Reading the interface between a minibinder and RNF19B-like

The binder covered a mostly helical face of the target, where leucine, valine and aromatic side chains lay among polar and charged ones, with loops at the margins. The target was the E3 ubiquitin-protein ligase RNF19B-like from Cypriniformes, possibly just one domain of it, and the binder was a 91-residue miniprotein. All structures and binding effects described here came from computational prediction, not from experiments at the bench.

Target sequence: MSETMKKFTPRDKGIKLVSKPNDFDKYDDEPDVLRAVLSCGHITDPETLTNCCQTQLDRGQTEFKCPVCEETWPYDEVRKLAKLTLDEKSSFEEKLGTNTVKNLVDFRVVSTFLPCRSNKH

Starting binder sequence: SNSELIRELEKIKRIFKFTNSKNVIKQMFIVLLEILRFRLDDDDDDDDGNYEIYFKIIKLLVDILEKNPDYISEEYKKEAVELIEKVIKKQ

The two are predicted to dock like this:
Amino acid sequence: MSETMKKFTPRDKGIKLVSKPNDFDKYDDEPDVLRAVLSCGHITDPETLTNCCQTQLDRGQTEFKCPVCEETWPYDEVRKLAKLTLDEKSSFEEKLGTNTVKNLVDFRVVSTFLPCRSNKH
Amino acid sequence: SNSELIRELEKIKRIFKFTNSKNVIKQMFIVLLEILRFRLDDDDDDDDGNYEIYFKIIKLLVDILEKNPDYISEEYKKEAVELIEKVIKKQ
């Protein structure tokens, strides 16, 4: 257990920083804490965003979605706002890649060996 | 369906922009070749949607070879050239 909690400071550039409560953690409401506004409008901190996105990757997702409004968060935004470390970037990018390729592999199996019944309505 | 495949190919395109993983890039190349091969072997000339798929896959194959040629075996490179030539000849 050697990691420190990731947080925002005024020196963080290119991020819309506010002192509003966290939309994803009801206990994180200290008024003097800087938090980021995501593209969907919700407010988060780096650790909460990291954990949320990790959970989505572990479920096999190929895109990051807001759990409240389901808008897609671009990876460029996630990388910046979650303040991903080098190790976290490497892990996220590998998992995004393998999840995305696995979906295409699964599509190939259906296309090669089974009729595509999903085209009928 | 073709629209589902196009959507998955767009996801591959986005992942390719940021990945440096040899494993991911190799698997990506292999599955793209297999889809292209299958589509060419099963091609009815009546389906104009196939050419959109062919060219999207070819663009990705070429992009991988331009960026990471050393990740791809000579055998797979040779197959890619052969399949691309087949697409060009069908025009």
């Amino acid at each position: 257990m050697s990691e420190t909690m990731k947080k925002f400071t005024p020196r963080d550039k290119g991020i819309k920083l506010v002192s509003k409560p966290n939309d994803f953690d009801k206990y994180d409401d200290e008024p003097d804490v800087l938090r980021a506004v995501l593209s969907c409008g919700h407010i988060t901190d780096p650790e909460t965003l990291t954990n949320c996105c990790q959970t989505q990757l572990d479920r096999g997702q190929t895109e990051f979605k807001c759990p409240v409004c389901e808008e897609t968060w671009p990876y460029d935004e996630v990388r910046k706002l979650a303040k991903l470390t080098l190790d976290e970037k490497s892990s996220f990018e590998e998992k995004l890649g393998t999840n995305t390729v696995k979906n295409l592999v699964d599509f190939r199996v259906v296309s090669t060996f089974l009729p595509c019944r999903s085209n009928k309505h | 369906s073709n629209s589902e495949l196009i959507r998955e190919l767009e996801k591959i395109k986005r992942i390719f922009k940021f990945t440096n993983s040899k494993n991911v890039i190799k698997q990506m190349f292999i599955v793209l070749l297999e889809i292209l091969r299958f589509r060419l072997d099963d091609d009815d000339d009546d389906d104009d949607g196939n050419y959109e798929i062919y060219f999207k896959i070819i663009k990705l194959l070429v992009d991988i070879l331009e960026k990471n040629p050393d990740y791809i075996s000579e055998e797979y490179k040779k197959e890619a050239v052969e399949l691309i030539e087949k697409v060009i000849k069908k025009q």

The starting binder presented its first two helices to this face. On helix 1, L5 met target F107, I12 lay against target T100, V101 and L104, and I15 and F18 shared target L96. On helix 2, V31, E34 and I35 gathered around target R108. Each design was built on the best one so far, the current lead, and compared with it.

Design 1. F18V, V24R and E34Q were made together. Binder F18 had rested against target Y75, E93 and L96, V24 had covered target G97, and E34 had formed a salt bridge with target R108. The design was predicted to bind much more weakly, and the starting binder remained the current lead. No reliable bound arrangement emerged. Shrinking an aromatic contact, crowding a glycine with arginine and neutralizing a charge partner could each have been costly, but their effects could not be separated.

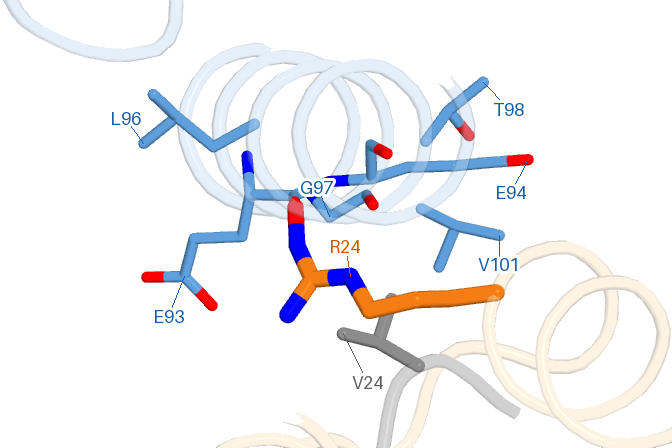
V24R near target E94, G97, T98 and V101, with the old side chain in gray, the new one in orange and target residues in blue. These views use one predicted model apiece and draw its polar contacts as dashes; the text follows the consensus of the predictions, so the two can differ.

Design 2. K11N replaced a helix 1 lysine that had hydrogen-bonded to target T62. The result was predicted to bind more tightly and became the current lead. The asparagine itself only grazed target T62 and T100, but binder R14 gained a hydrogen bond to the T62 backbone, F18 reached target D76 and Q27 met target V101. Meanwhile, I12 lost target V101 and F18 lost target L96. The shorter, neutral side chain may have let its neighbors settle more favorably.

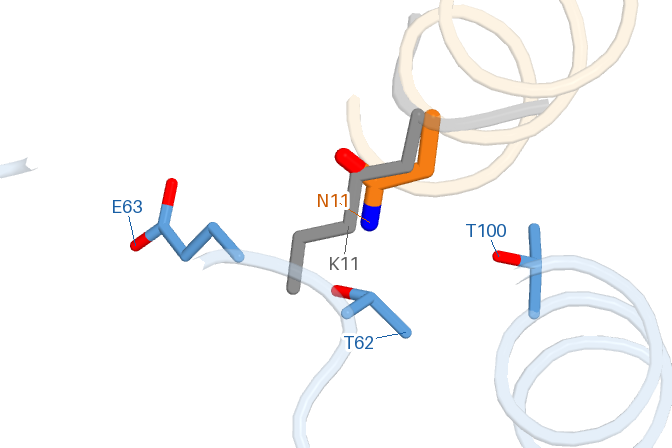
K11N beside target T62, E63 and T100.

Design 3. V24L enlarged the helix 2 residue lying over target G97. Predicted binding was weaker, so design 2 stayed in front. Leucine reached target T98 as well as G97, and binder E8 gained hydrogen bonds to target T62 and N103. However, binder E4 left target F107, I15 left T100, and R14 lost its bond to the T62 backbone. A glycine lets a partner helix approach closely, and extra bulk there probably shifted the binder.

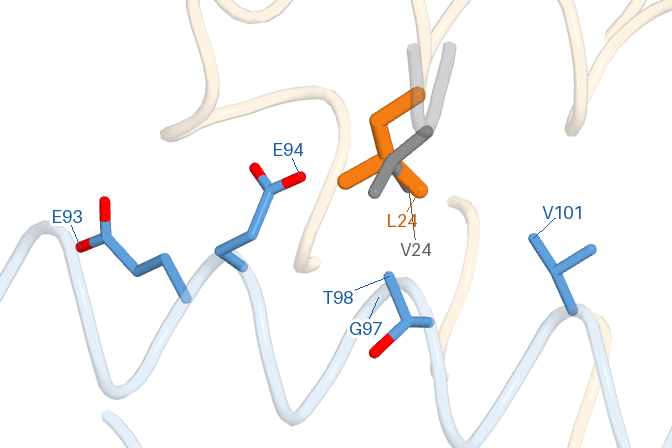
V24L with target E94, G97, T98 and V101.

Design 4. S1V, L5W and I15L came as a set. Binder S1, at the chain's tip, had just brushed target F107, L5 had leaned on that same ring, and I15 had nestled against target L96 and T100. This combination was predicted to bind far more weakly and was dropped. The binder could not be placed with confidence. Two hydrophobic contacts on helix 1 had been reshaped at once, and no single replacement could be blamed.

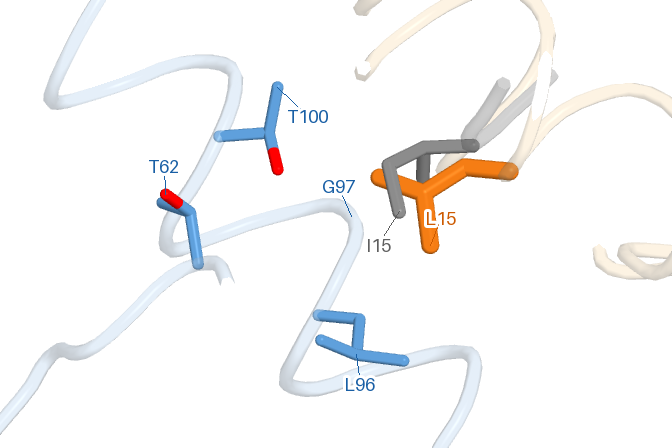
I15L among target T62, L96, G97 and T100.

Design 5. L5I changed only the branching of the binder side chain against target F107. The design was predicted to bind more weakly than the current lead, which was kept. Isoleucine made only glancing contact with target L104 and F107. Although the two residues have the same composition, leucine branches farther from the backbone, which may have suited the approach to this ring.

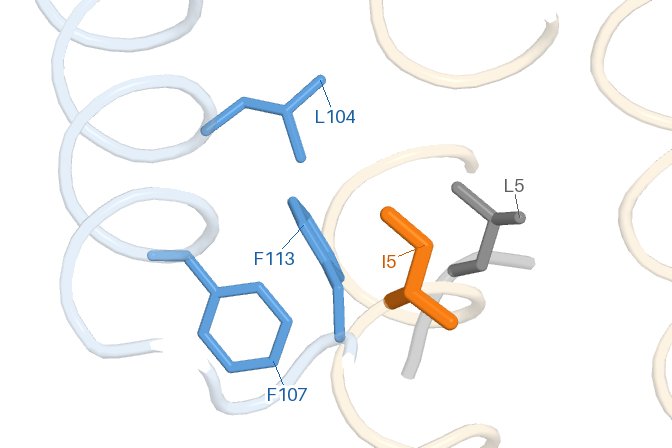
L5I near target L104, F107 and F113.

Design 6. E4V put a small hydrophobic residue in place of a helix 1 glutamate that also lay against target F107. Predicted binding was essentially unchanged, and the replacement was not carried forward. Valine kept the contact, while binder E8 gained a hydrogen bond to target N103 and F38 lost target T112. The position seemed to supply a little nonpolar surface, which either valine or the stem of glutamate could offer.

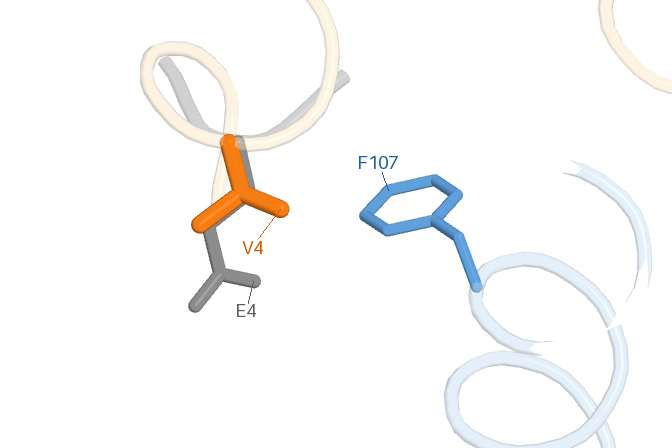
E4V next to target F107.

Design 7. R14K exchanged one positive residue for another on helix 1, where the arginine had hydrogen-bonded to the backbone of target T62. The prediction was for much weaker binding, leaving design 2 as the current lead. Lysine held no lasting contact with the target. Charge alone was apparently insufficient, and the position seemed to need a group with the reach and geometry to engage the target's backbone.

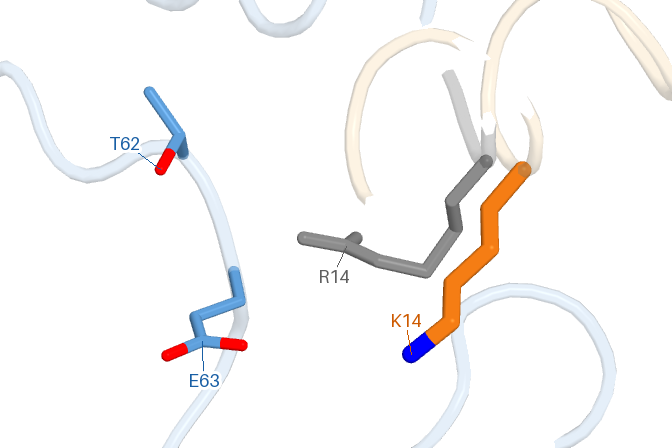
R14K alongside target T62 and E63.

Design 8. I15M substituted an unbranched side chain for the binder isoleucine seated on target L96 and T100. This design was predicted to bind far more weakly and was set aside. No dependable complex was obtained, so there were no new contacts to inspect. Methionine is hydrophobic too, but longer and more flexible, suggesting that the compact shape of isoleucine mattered.

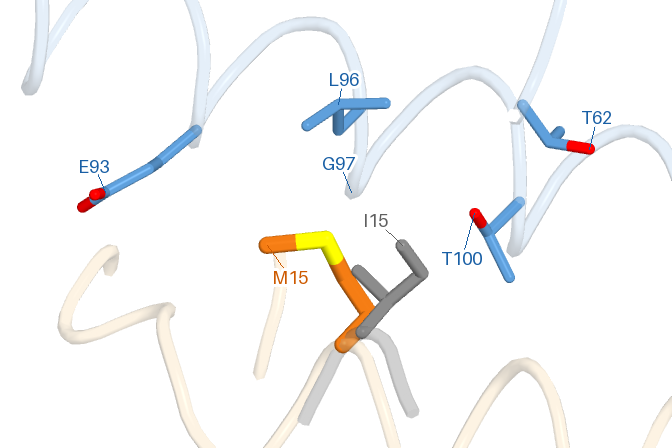
I15M with target E93, L96, G97 and T100.

Design 9. L5H brought a polar ring to the helix 1 position where leucine had met target F107. It was predicted to bind more weakly, and the current lead stood. Histidine still lay against F107, so the contacts did not explain the loss. Its greater polarity may have made it a poorer partner for phenylalanine.

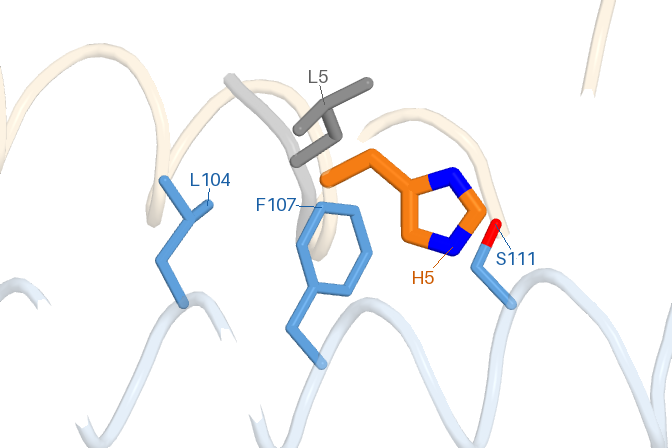
L5H near target L104, F107 and S111.

Design 10. I15L was now made alone, at the binder position that bridged target L96 and T100. Weaker binding was predicted, and isoleucine was retained. Leucine touched target E93 and L96 but no longer T100. Binder E8, N11 and N23 gained hydrogen bonds to target N103, T62 and E94, respectively, while E4 lost target F107 and R14 lost the T62 backbone. The added bonds evidently did not compensate. As with methionine, the likely problem was losing a shape that branches close to the backbone.

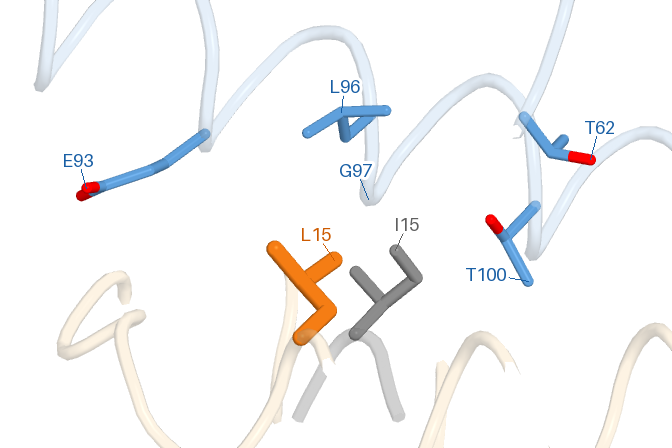
I15L with target T62, E93, L96 and T100.

Design 11. R14K, F18S and M28L were combined. Binder R14 had bonded to the target T62 backbone, F18 had lain across target Y75, D76 and E93, and M28 on helix 2 had skimmed target G97 and V101. The design was predicted to bind much more weakly and went no further. Its bound position was too uncertain to interpret. R14K alone had already caused a large predicted loss, so little could be learned about the other two replacements.

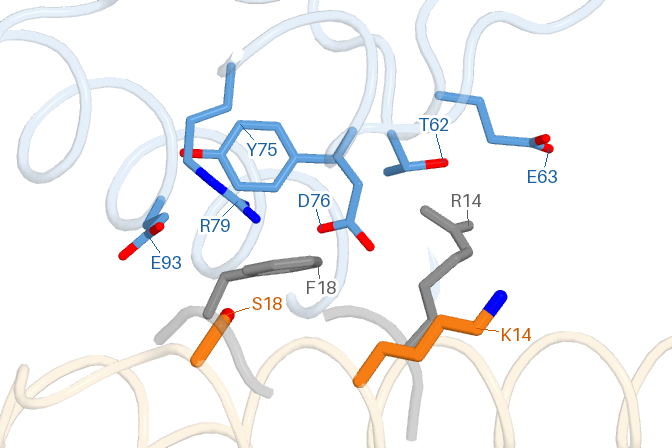
F18S and R14K with target T62, E63, Y75, D76, R79 and E93.

Design 12. L5V shortened the binder leucine resting on target F107. Again the design was predicted to bind more weakly, and design 2 remained the current lead. Valine preserved the contact, yet like isoleucine and histidine it fell short. Leucine may have offered the best nonpolar fit, and it also favors a helical backbone more than any of those three.

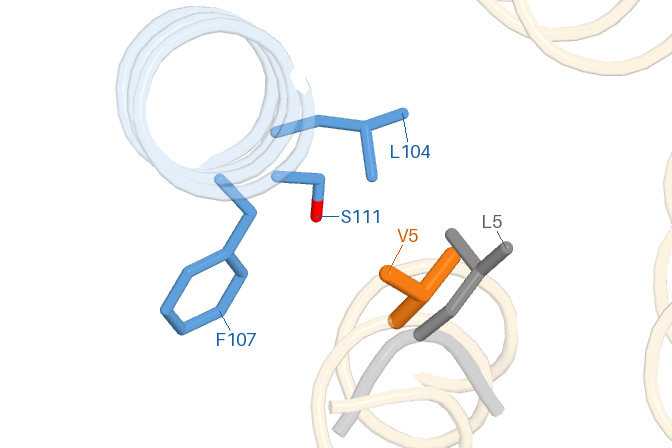
L5V beside target L104, F107 and S111.

Design 13. L5Y, I15Y and F38Y introduced three tyrosines. Binder L5 had contacted target F107, I15 had contacted L96 and T100, and F38 on helix 2 had contacted T112. Binding was predicted to be far weaker, and none was kept. The model found no convincing way to seat the binder. Large rings at positions 5 and 15 were plausible causes, given how those sites had responded to subtler changes, but no tyrosine was tested alone.

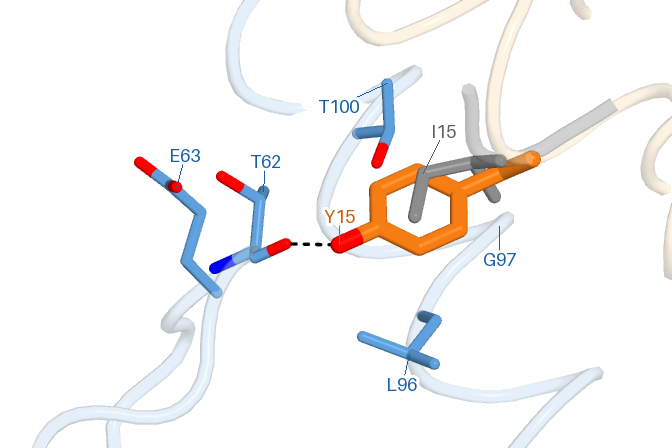
I15Y near target T62, E63, L96 and T100.

Design 14. I12L, V31I and I35Y altered the residues surrounding target L104. All three had touched it, with binder I12 also meeting target T100 and V31 meeting V105. The design was predicted to bind more weakly than the current lead and was discarded. L12 and I31 kept those partners, while Y35 lay against target L104, F107 and R108 and hydrogen-bonded to the backbone of L104 and R108. Binder V24 gained target E94, but R14 lost its bond to the T62 backbone. A richer local interface may have come at the expense of the fit elsewhere.

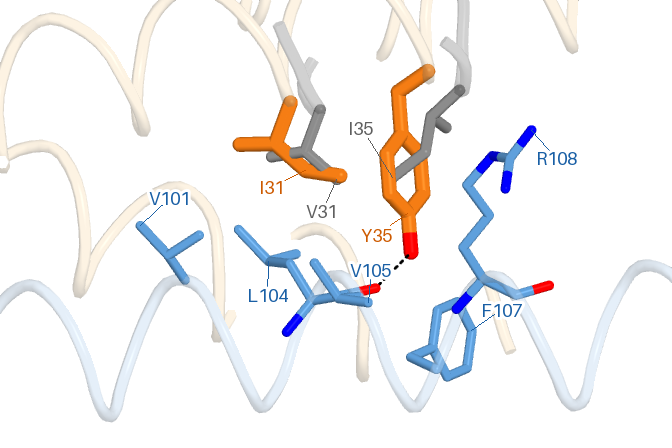
I35Y and V31I with target V101, L104, V105, F107 and R108.

Design 15. E8N shortened and neutralized a helix 1 glutamate that had rested against target N103 and L104. With binding predicted to be weaker, the glutamate stayed. Asparagine retained L104 but not N103, probably because it lacked the reach, though the lost charge could also have mattered.

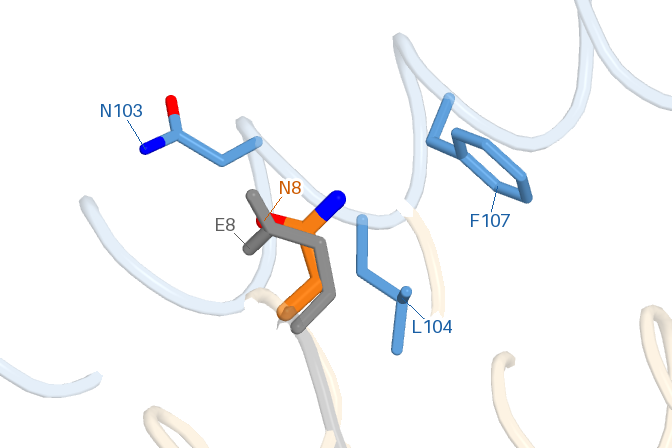
E8N near target N103, L104 and F107.

Design 16. R14Y, N20T and F38N were introduced together. Binder R14 had bonded to the target T62 backbone, the loop residue N20 had made no persistent contact, and F38 had lain against target T112. This design was predicted to bind much more tightly and became the current lead. Y14 hydrogen-bonded to the backbone of target Y75 and D76, N38 bonded to that of target R108, and T20 stayed clear of the target. Binder N11 gained a bond to target T62, V31 reached R108 and I35 reached F107. In exchange, E8 and I12 lost target L104, and S21 lost its bond to E94. New backbone bonds near opposite ends of the interface plausibly anchored the binder, although no replacement could be credited individually.

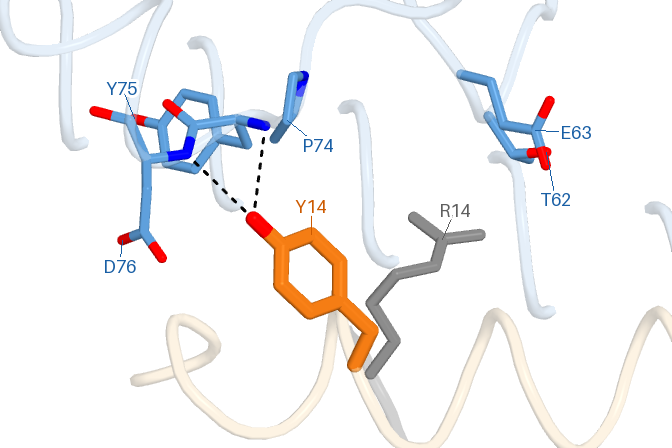
R14Y with target T62, E63, P74, Y75 and D76.

Design 17. Q27A, R39M and D42V removed three polar side chains. On helix 2, binder Q27 had touched target V101 and R39 had grazed target V110, while D42 in the following loop had rested on V110. The design was predicted to bind much more weakly, so design 16 was retained. A27 still met V101, but neither M39 nor V42 held on to the target. Binder V31 lost target R108, I35 lost F107, and N38 lost its backbone bond to R108. The end of helix 2 appeared to have loosened, though the responsible replacement could not be identified.

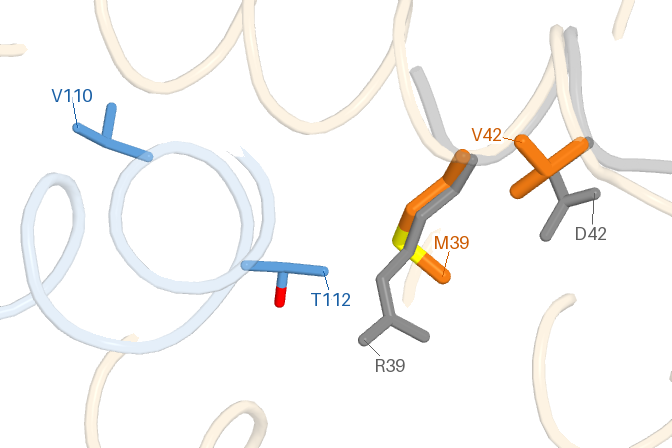
D42V and R39M near target V110 and T112.

The best overall was design 16, carrying K11N, R14Y, N20T and F38N. It was predicted to bind much more tightly than the starting binder, and its interface was modelled with confidence.

Final binder sequence: SNSELIRELENIKYIFKFTTSKNVIKQMFIVLLEILRNRLDDDDDDDDGNYEIYFKIIKLLVDILEKNPDYISEEYKKEAVELIEKVIKKQ

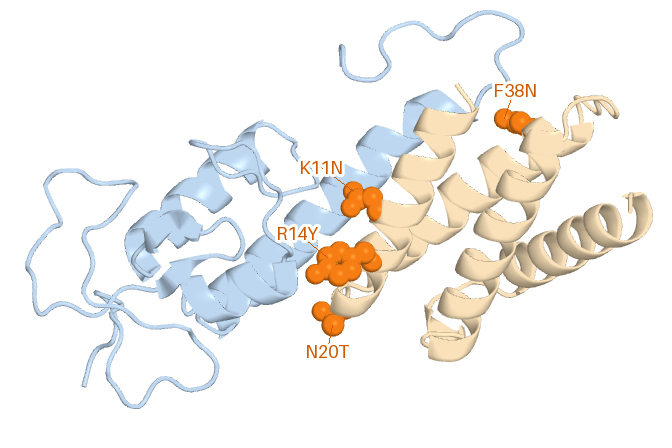
The whole final complex, with the target in pale blue, the binder in pale orange and side chains that differ from the start as orange spheres.

For this target, the predictions favored closely fitted hydrophobic side chains along the helix running from E93 to R108. The clearest preferences were binder leucine at 5 against target F107, isoleucine at 15 against L96 and T100, and valine rather than leucine at 24 over G97. Binder F18 covered target Y75, D76, R79 and E93, while V31, I35 and the salt-bridging E34 surrounded target R108, although none of these four was varied alone.

Around that core, the predictions favored well-placed polar groups: binder glutamate at 8 reaching target N103, asparagine at 11 beside T62, and, as part of one combined change, tyrosine at 14 and asparagine at 38 bonding to the target's backbone. Position 4 accepted either glutamate or valine. They disfavored lysine at 14, even modest reshaping at 5 or 15, and stripping the polar side chains from 27, 39 and 42 together. Extra contacts did not by themselves improve predicted binding, and several designs that gained them also lost contacts elsewhere.